An antibody Fv against phosphoribosyl-AMP cyclohydrolase

The starting design was an antibody Fv that lay across a helix and the neighbouring strands and loops of phosphoribosyl-AMP cyclohydrolase from a Calditrichota bacterium. All structures and effects on binding described here were computed, not measured.

Target sequence: MSFLRKKKHGSNGHGARQGSGEFVLDDEHQVVLNSRGLVPVVLQDIISDEVLHLGYMDRWALNSTLEEKTVYYYRRSSGRLEKFGEKKGLEYEVKSIKLDRSRRSILMKVLSRDESTVIESSFIHEIEVLTER

Starting design: VH: EVQLQESGPSLVKPSQTLSLTCSVTGDSITRIFLSWIRKFPGNKLEYMGYIRPSGSPTYHPSLKSRISITRDTSKNQHYLQLSSVTTEDTATYYCANIYFDYWGEGTLVTVSA VL: DIVLTQSPATLSVTPGDSVSLSCRASQSVSNMLHWYQQKSHESPRLLIKYATNLESGIPSRFSGSGSGTDFTLSINSVETEDFGMYFCQQDSTDYWTFGGGTKLEIK

Structure prediction before any mutation:
């Protein structure tokens, strides 16, 4: 059985984009992939609520993520799929999935399969917020 | 960089099982999708199936009764088996990643009596 | 079972000509249509993905257009290294298919 069904949304005027395609998540939900076949995904730690990463998924990353409940993402610089955290010896379990209002981005709440390990957010460069001028 | 190389016999008799190996260097097969494609005489390409990083395969329906794609993670290889071959299975067999931007060199397999 | 029909089957040209190769799908594949080149005794080489996106390292004389059912690969000013077979491929479902190919040959 395949979770992947690519179809153009059949209803004119309902937001299906010419040339971008859709990825069906379940009977009632789909995401809109951009013109390169990607959707941005925010990964958030389910325990701390810390945003860990902003990455991209293509249809293959989505397929593997949904089938295994383990976060895969598409690394644009290499053109390959990777497991999130694998270079640090970690795997992340998907605990929940939400779409934004337009169905063009995904929020995934995730949990490290190794409970003893704390991952750091990839958002590490702090910039001082300047007030008016 | 990922490199793919097919190996196996070049001649197989009808009714036998064709068995091919794809050896992978430059990355672990536990991180990538790998697929098998064949090119018939006359230049027709046919997708056969792929195997996920988890090891779970997906097969083209026209081949599902005859095909098996498996792997050995310790050798970093994946394998194609196609049973009950006929002369119509004569083709050049390729392994490739799921995005088809990395292909092996291909290996010609002739099925003849 | 999406059939991709490529035309013409053979296209004979002189280096410097500009050409267009057609791929038509039996049903909509959205933008999930990709183009490959295969020269004699070589493995296929990805040129264009998602109908219009030029693969890194491919010369800019190649371009792709179209969506849905009608797709075109264009080569502006053909060079001698461009002769060979060209295939389209769709992956809008798990059951990928390839077109029958267009042979680009020297006139």
């Amino acid at each position: 059985m395949s979770f992947l069904r690519k179809k153009k949304h059949g209803s004119n005027g309902h937001g299906a984009r010419q040339g971008s395609g859709e990825f069906v998540l379940d009977d009632e939900h789909q995401v809109v992939l951009n013109s390169r076949g990607l959707v941005p995904v925010v990964l958030q730690d389910i325990i701390s609520d810390e945003v860990l990463h902003l990455g991209y998924m293509d249809r293959w990353a989505l397929n593997s993520t949904l089938e295994e409940k383990t976060v895969y993402y598409y690394r644009r610089s290499s053109g390959r799929l990777e497991k999130f955290g694998e270079k640090k010896g970690l795997e992340y379990e998907v605990k929940s999935i939400k779409l934004d209002r337009s169905r063009r981005s995904i929020l995934m709440k995730v949990l490290s399969r190794d409970e003893s390990t704390v991952i750091e957010s990839s958002f590490i460069h702090e910039i001082e917020v300047l007030t008016e001028r | 960089e990922v490199q793919l190389q097919e190996s196996g016999p070049s001649l197989v008799k009808p009714s036998q099982t064709l068995s091919l190996t794809c050896s992978v260097t430059g990355d672990s097969i536990t991180r990538i999708f790998l697929s098998w494609i064949r090119k018939f005489p006359g230049n027709k390409l046919e997708y056969m199936g792929y195997i996920r990083p988890s090891g779970s395969p997906t097969y083209h329906p026209s081949l599902k009764s005859r095909i098996s794609i498996t792997r050995d993670t310790s050798k970093n290889q994946h394998y194609l088996q196609l049973s009950s071959v006929t002369t119509e299975d004569t083709a050049t067999y390729y392994c490739a990643n799921i995005y088809f931007d990395y292909w092996g060199e291909g290996t010609l397999v002739t099925v003849s009596a | 079972d999406i059939v991709l029909t490529q035309s013409p089957a053979t296209l004979s040209v002189t280096p410097g000509d500009s050409v267009s190769l057609s791929c038509r799908a039996s049903q909509s594949v959205s933008n999930m249509l990709h183009w490959y080149q295969q020269k004699s005794h070589e493995s296929p080489r990805l040129l264009i993905k998602y109908a219009t996106n030029l693969e890194s390292g491919i010369p800019s004389r190649f371009s792709g257009s179209g969506s849905g059912t009608d797709f075109t690969l264009s080569i502006n000013s053909v060079e001698t290294e461009d002769f060979g077979m060209y295939f389209c491929q769709q992956d809008s479902t798990d059951y990928w298919t390839f077109g029958g190919g267009t042979k680009l040959e020297i006139k």

Binder residues carry H: for the heavy chain or L: for the light chain, and target residues have no prefix. Numbering is sequential along each chain.

Trp60, on the target helix, was surrounded by H:Phe33, H:Tyr50, H:Ile98, H:Tyr99 and L:Trp96. Salt bridges bordered this cluster, joining H:Asp27 to Arg80, H:Arg31 to Glu86, H:Arg52 to Glu67, and both L:Asp91 and L:Asp94 to Arg59. Each new design was made from, and compared with, the best so far, called the working design.

The first design combined H:P53I with L:Y50F and was predicted to bind about as tightly as the start. Isoleucine in CDR-H2 rested against Tyr72 as proline had, and phenylalanine in CDR-L2 covered Arg36 and Gly37 without needing a hydroxyl. Hydrogen bonds from H:Arg52 to Asn63 and from L:Asn53 to the Ser35 backbone disappeared. Neither change was kept.

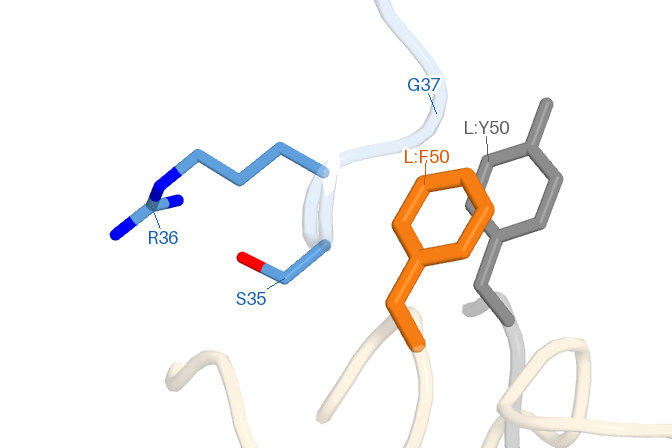
L:Y50F beside target Ser35, Arg36 and Gly37, with the old side chain gray, the new one orange and target residues blue. Here and below, any dashes link polar atoms that lie close in one sampled model; the description keeps to bonds found in a majority of the models.

Pairing H:Y99R with L:D94Y amounted to a large downgrade in predicted binding, and both were discarded. The CDR-H3 tyrosine had hydrogen-bonded to Asp58 and lain against Trp60, Tyr74 and Leu81, while the CDR-L3 aspartate had paired with Arg59. The variant could not be placed reliably on the target, and either loss may have been responsible.

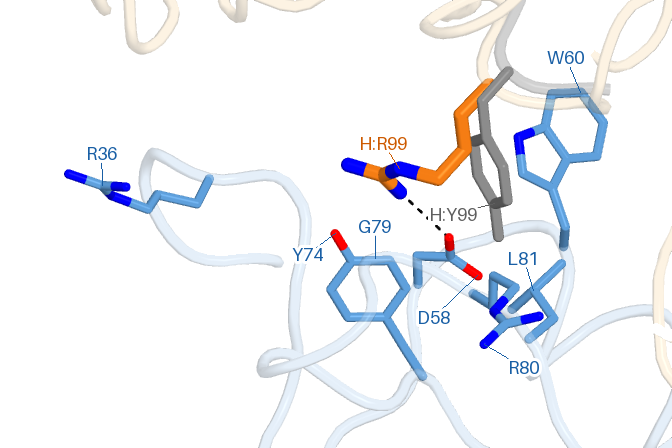
H:Y99R with target Asp58, Trp60, Tyr74 and Leu81.

In the predictions, L:S92F appeared neutral and was not retained. The CDR-L3 serine had only grazed Arg59, whereas phenylalanine reached Arg17 and bonded to Arg59 through its backbone. Among other losses, L:Asp91 gave up its salt bridge to Arg59, so the effects may have cancelled.

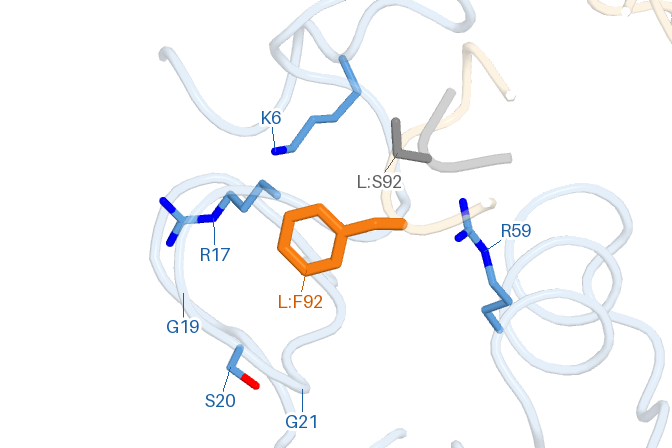
L:S92F with target Arg17, Gly19 and Arg59.

H:T30D probably left binding as tight as before, judging by the models, and was set aside. The CDR-H1 threonine had no steady partner, and aspartate came only into glancing contact with Glu86. Nearby, H:Phe33 traded Trp60 for Ser64.

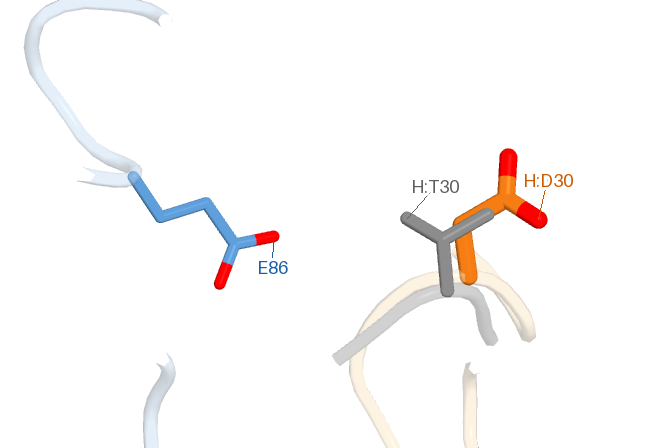
H:T30D beside target Glu86.

H:I98L counted as a neutral change for predicted binding and was not adopted. Leucine met Trp60 from CDR-H3 as isoleucine had, suggesting that either aliphatic shape could serve. H:Tyr50 gained a hydrogen bond to Asn63, while H:Phe33 left Trp60 and L:Asp91 lost its salt bridge.

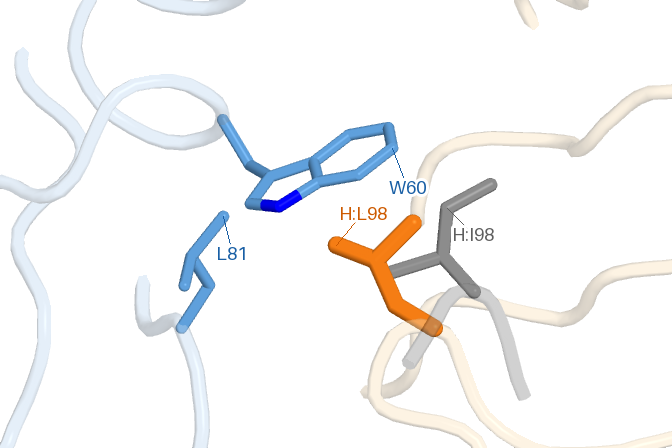
H:I98L with target Trp60 and Leu81.

On its own, H:P53I appeared to make little difference to computed binding, so proline stayed. The pose shifted and H:Arg31 no longer lay against Glu86, but isoleucine again preserved the contact with Tyr72. That ring seemed to accept either nonpolar neighbour.

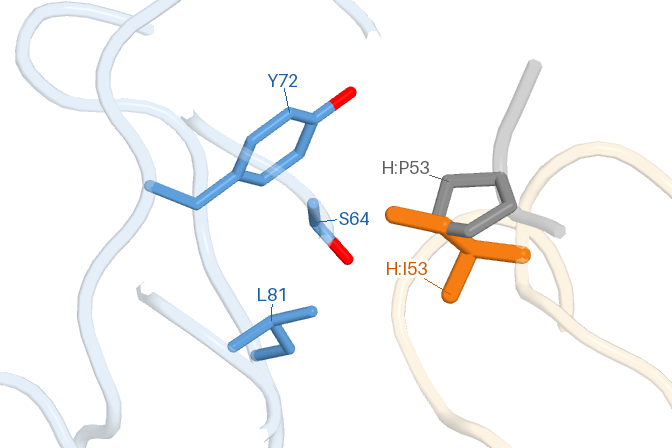
H:P53I with target Ser64, Tyr72 and Leu81.

With H:Y102S and L:N31D, the Fv was expected to bind about as tightly, and neither change was carried forward. Serine gave up the CDR-H3 tyrosine's faint contact with Ser78. In CDR-L1, aspartate stayed against Ser35 but lacked asparagine's hydrogen bond to its backbone, plausibly because a carboxylate cannot donate one. The pose shifted here too.

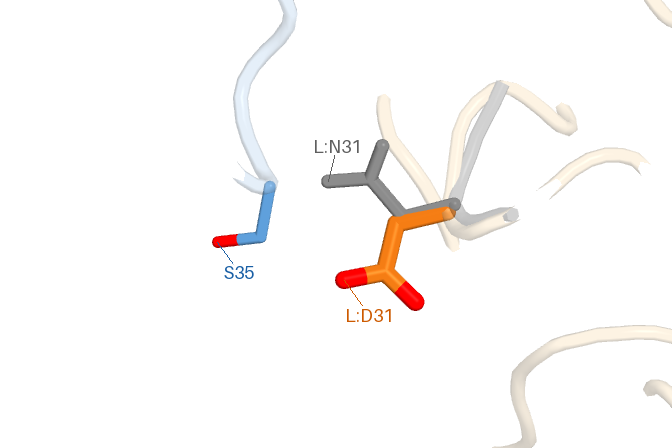
L:N31D beside target Ser35, with the old binder laid onto the new pose.

H:Y50R together with H:Y99G was a severe downgrade in modelled binding and was dropped. Both tyrosines had flanked Trp60, and no dependable pose emerged without them. The changes were not separated, but both designs lacking a ring at H:99 had fared badly, which suggested that one mattered there.

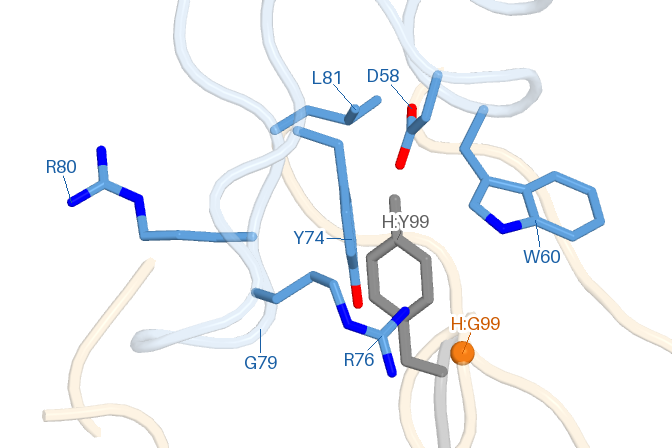
H:Y99G with target Asp58, Trp60, Tyr74 and Leu81.

L:W96F appeared to boost predicted binding, and this variant became the working design. The smaller CDR-L3 ring still met Trp60, while L:Asp91 ceased to lie closely against Arg59. Phenylalanine may have fitted more easily beside the target's bulky indole, though the contacts alone did not explain the gain.

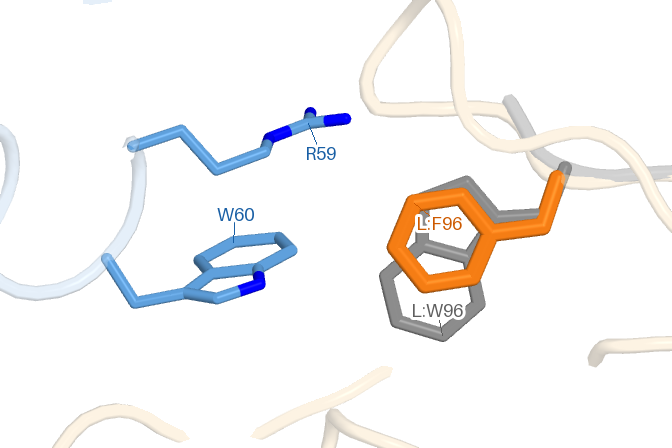
L:W96F with target Arg59 and Trp60, with the old binder laid onto the new pose.

L:D91S was predicted to leave the Fv binding less tightly, so aspartate remained. Both residues hydrogen-bonded to Arg59 through their backbone. The losses lay farther off, where H:Phe33 left Trp60 and H:Ser54 lost contacts with Glu67 and Glu68. A negative charge near Arg59 may have helped to orient the binder even without a steady salt bridge.

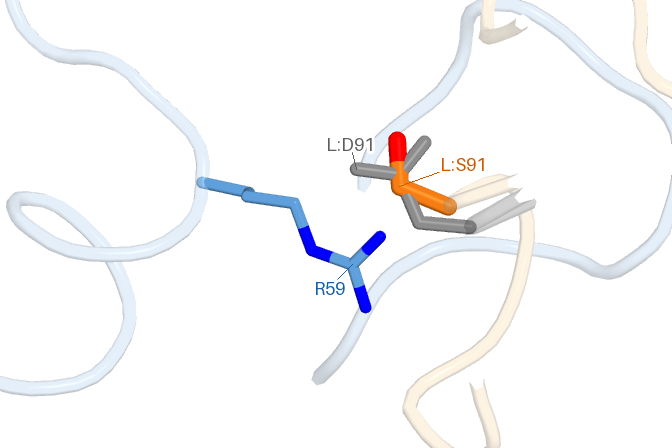
L:D91S beside target Arg59.

L:S92Y was best regarded as neutral for computed binding and was not kept. Where serine had merely brushed the target, tyrosine lay along Ala16, Arg17 and Gln18 and bonded to the backbone of the latter two. However, L:Ile2, L:Gln27 and L:Thr93 lost contacts with Gln18. Like phenylalanine before it, the ring seemed only to exchange one set of contacts for another.

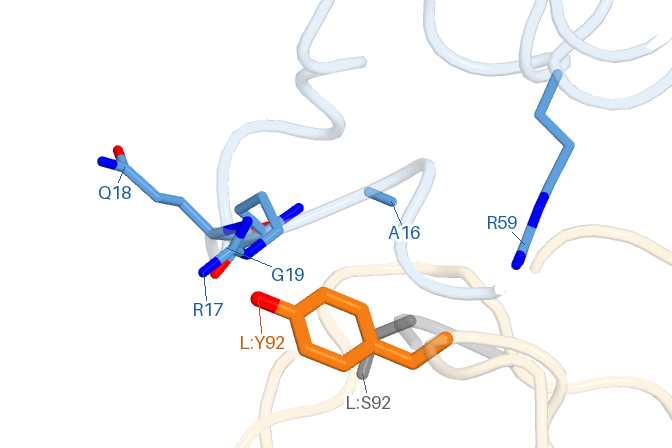
L:S92Y with target Ala16, Arg17, Gln18 and Arg59.

Made together, H:T30K and H:F33Y appeared to strengthen modelled binding, and both CDR-H1 changes entered the working design. Lysine skimmed Tyr72, as threonine had, and also Lys83. Tyrosine kept phenylalanine's contacts with Trp60 and Leu81 and added hydrogen bonds to Asn63, Ser64 and the backbone of Trp60 and Ser64, while H:Arg52 released Asn63. A hydroxyl anchored on the helix was a plausible explanation, but neither change was tested alone.

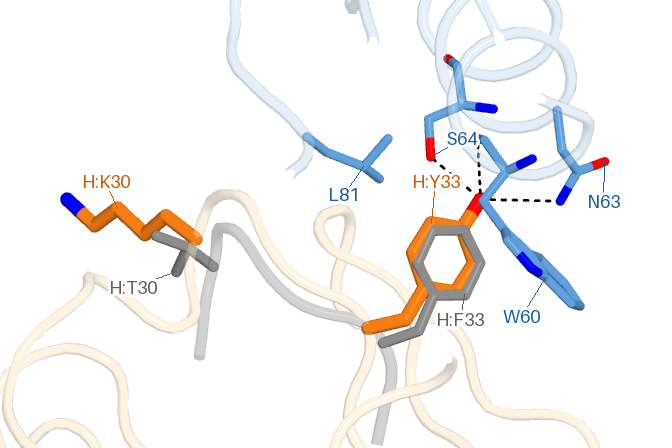
H:F33Y and H:T30K with target Trp60, Asn63, Ser64 and Leu81.

H:S54H probably loosened binding, according to the predictions, and was rejected. The CDR-H2 serine had hydrogen-bonded to Glu67 and nestled against Glu68, bonding to it through the binder's backbone. Histidine scarcely reached either glutamate, and new contacts elsewhere did not compensate. This acidic end of the helix seemed to suit a small hydroxyl better than a ring.

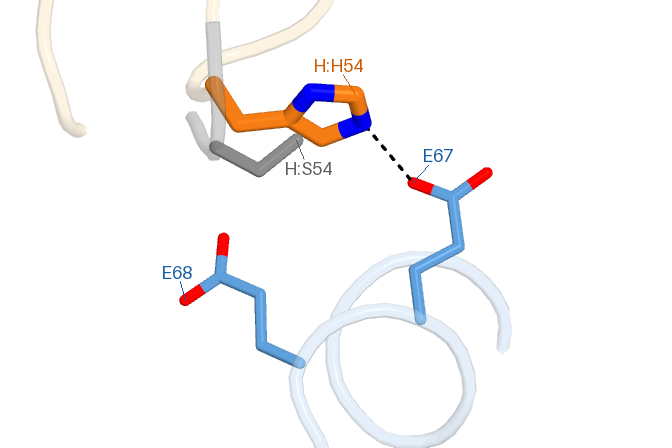
H:S54H with target Glu67 and Glu68.

H:Y99H proved an upgrade to predicted binding and joined the working design. Histidine preserved the hydrogen bond to Asp58 and the contacts with Trp60 and Tyr74. Elsewhere, H:Val2 gained a backbone hydrogen bond with Ser78 and met Gly79, and H:Arg31 settled against Arg80, although losses included the L:Asp94 salt bridge. Unlike arginine or glycine, histidine still offered a polar aromatic ring, and its smaller size may have let the heavy chain approach more closely.

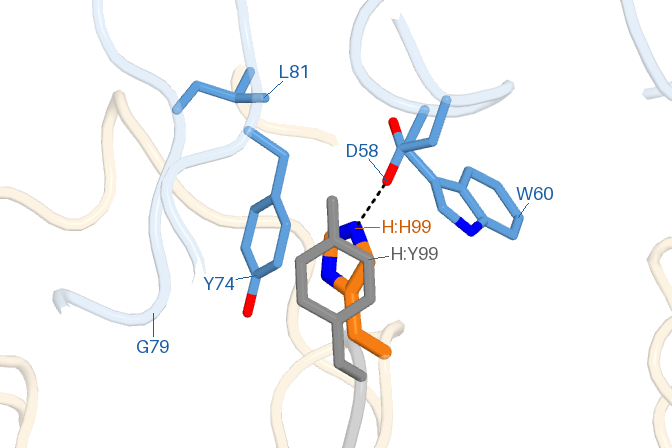
H:Y99H with target Asp58, Trp60, Tyr74 and Gly79.

H:R31H appeared to compromise computed binding, and arginine was retained. Despite lying near the like charges of Arg80 and Lys83, the CDR-H1 arginine had rested against both, bonded to the Leu81 backbone and paired with Glu86. Histidine kept only the Arg80 contact and the backbone-to-backbone bond with Leu81. It probably lacked the reach and charge to engage Glu86.

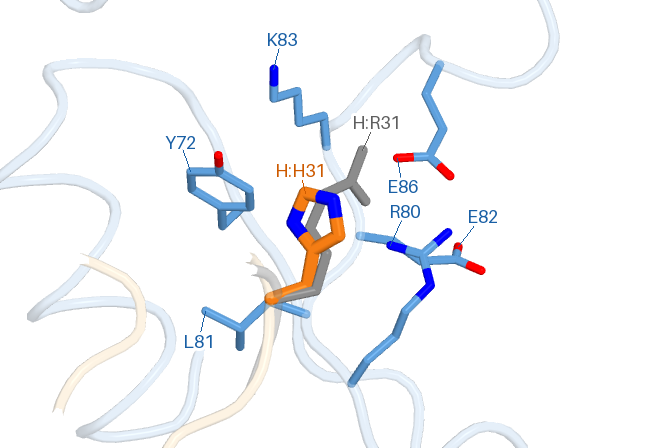
H:R31H with target Arg80, Leu81, Lys83 and Glu86.

H:S56R was expected to leave binding about as tight and was not taken up. The CDR-H2 serine had made no lasting contact, whereas arginine formed a salt bridge with Glu67. Ion pairs at the edge of an interface often barely repay the cost of shedding water and ordering a long side chain, which may have applied here.

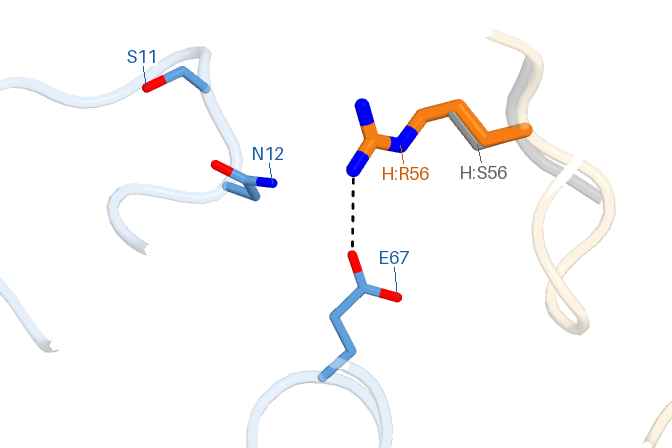
H:S56R with target Ser11, Asn12 and Glu67.

Combining H:R31H with H:S56R was a large downgrade in predicted binding, and the working design stood. Histidine again lost Lys83 and Glu86, and the new arginine again paired with Glu67, so one salt bridge apparently could not replace the other. The contacts did not explain why the pair fared worse than H:R31H alone.

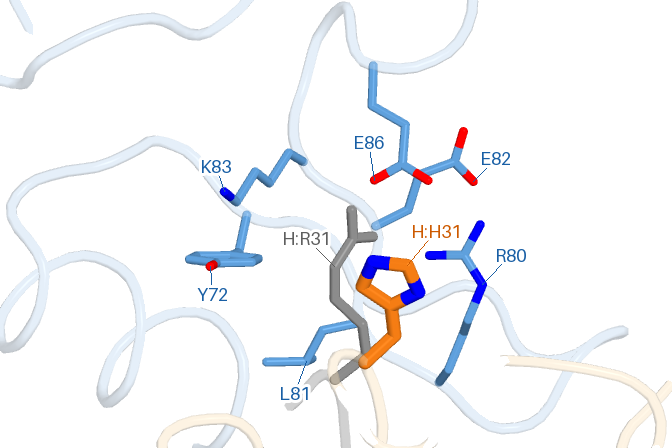
H:R31H in the paired design, with target Arg80, Leu81, Lys83 and Glu86.

The best design overall carried H:T30K, H:F33Y, H:Y99H and L:W96F. It was predicted to bind far better than the start, with a confidently modelled interface.

Final design: VH: EVQLQESGPSLVKPSQTLSLTCSVTGDSIKRIYLSWIRKFPGNKLEYMGYIRPSGSPTYHPSLKSRISITRDTSKNQHYLQLSSVTTEDTATYYCANIHFDYWGEGTLVTVSA VL: DIVLTQSPATLSVTPGDSVSLSCRASQSVSNMLHWYQQKSHESPRLLIKYATNLESGIPSRFSGSGSGTDFTLSINSVETEDFGMYFCQQDSTDYFTFGGGTKLEIK

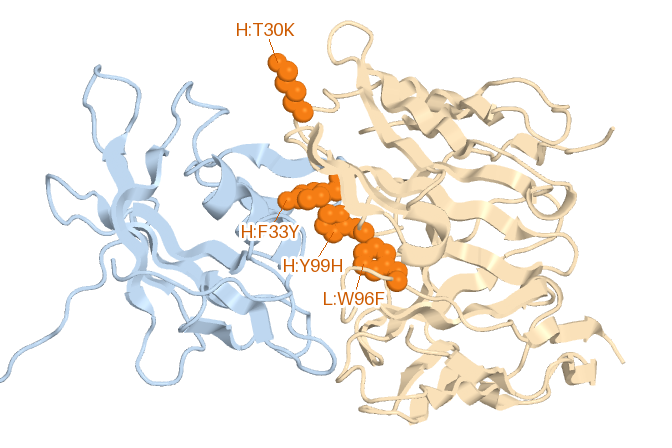
The final complex, with the target pale blue, the binder pale orange and side chains that differ from the start as orange spheres.

The predictions favored a binder that enclosed Trp60 with H:Tyr33, H:Tyr50, H:Ile98, H:His99 and L:Phe96. Phenylalanine was preferred to tryptophan at L:96, a compact ring able to bond to Asp58 served best at H:99, and either isoleucine or leucine suited H:98. Tyrosine at H:33, bonded to the helix, was favored in company with lysine at H:30. Around this core, the models preferred a long cationic side chain at H:31 for Glu86, a small hydroxyl at H:54 near Glu67 and Glu68, and an acid at L:91 near Arg59.

Aromatic rings at L:92 and an extra salt bridge from H:56 added contacts without improving predicted binding. The changes to avoid were histidine at H:31 or H:54, serine at L:91, and combinations that removed the ring at H:99 along with H:Tyr50 or L:Asp94.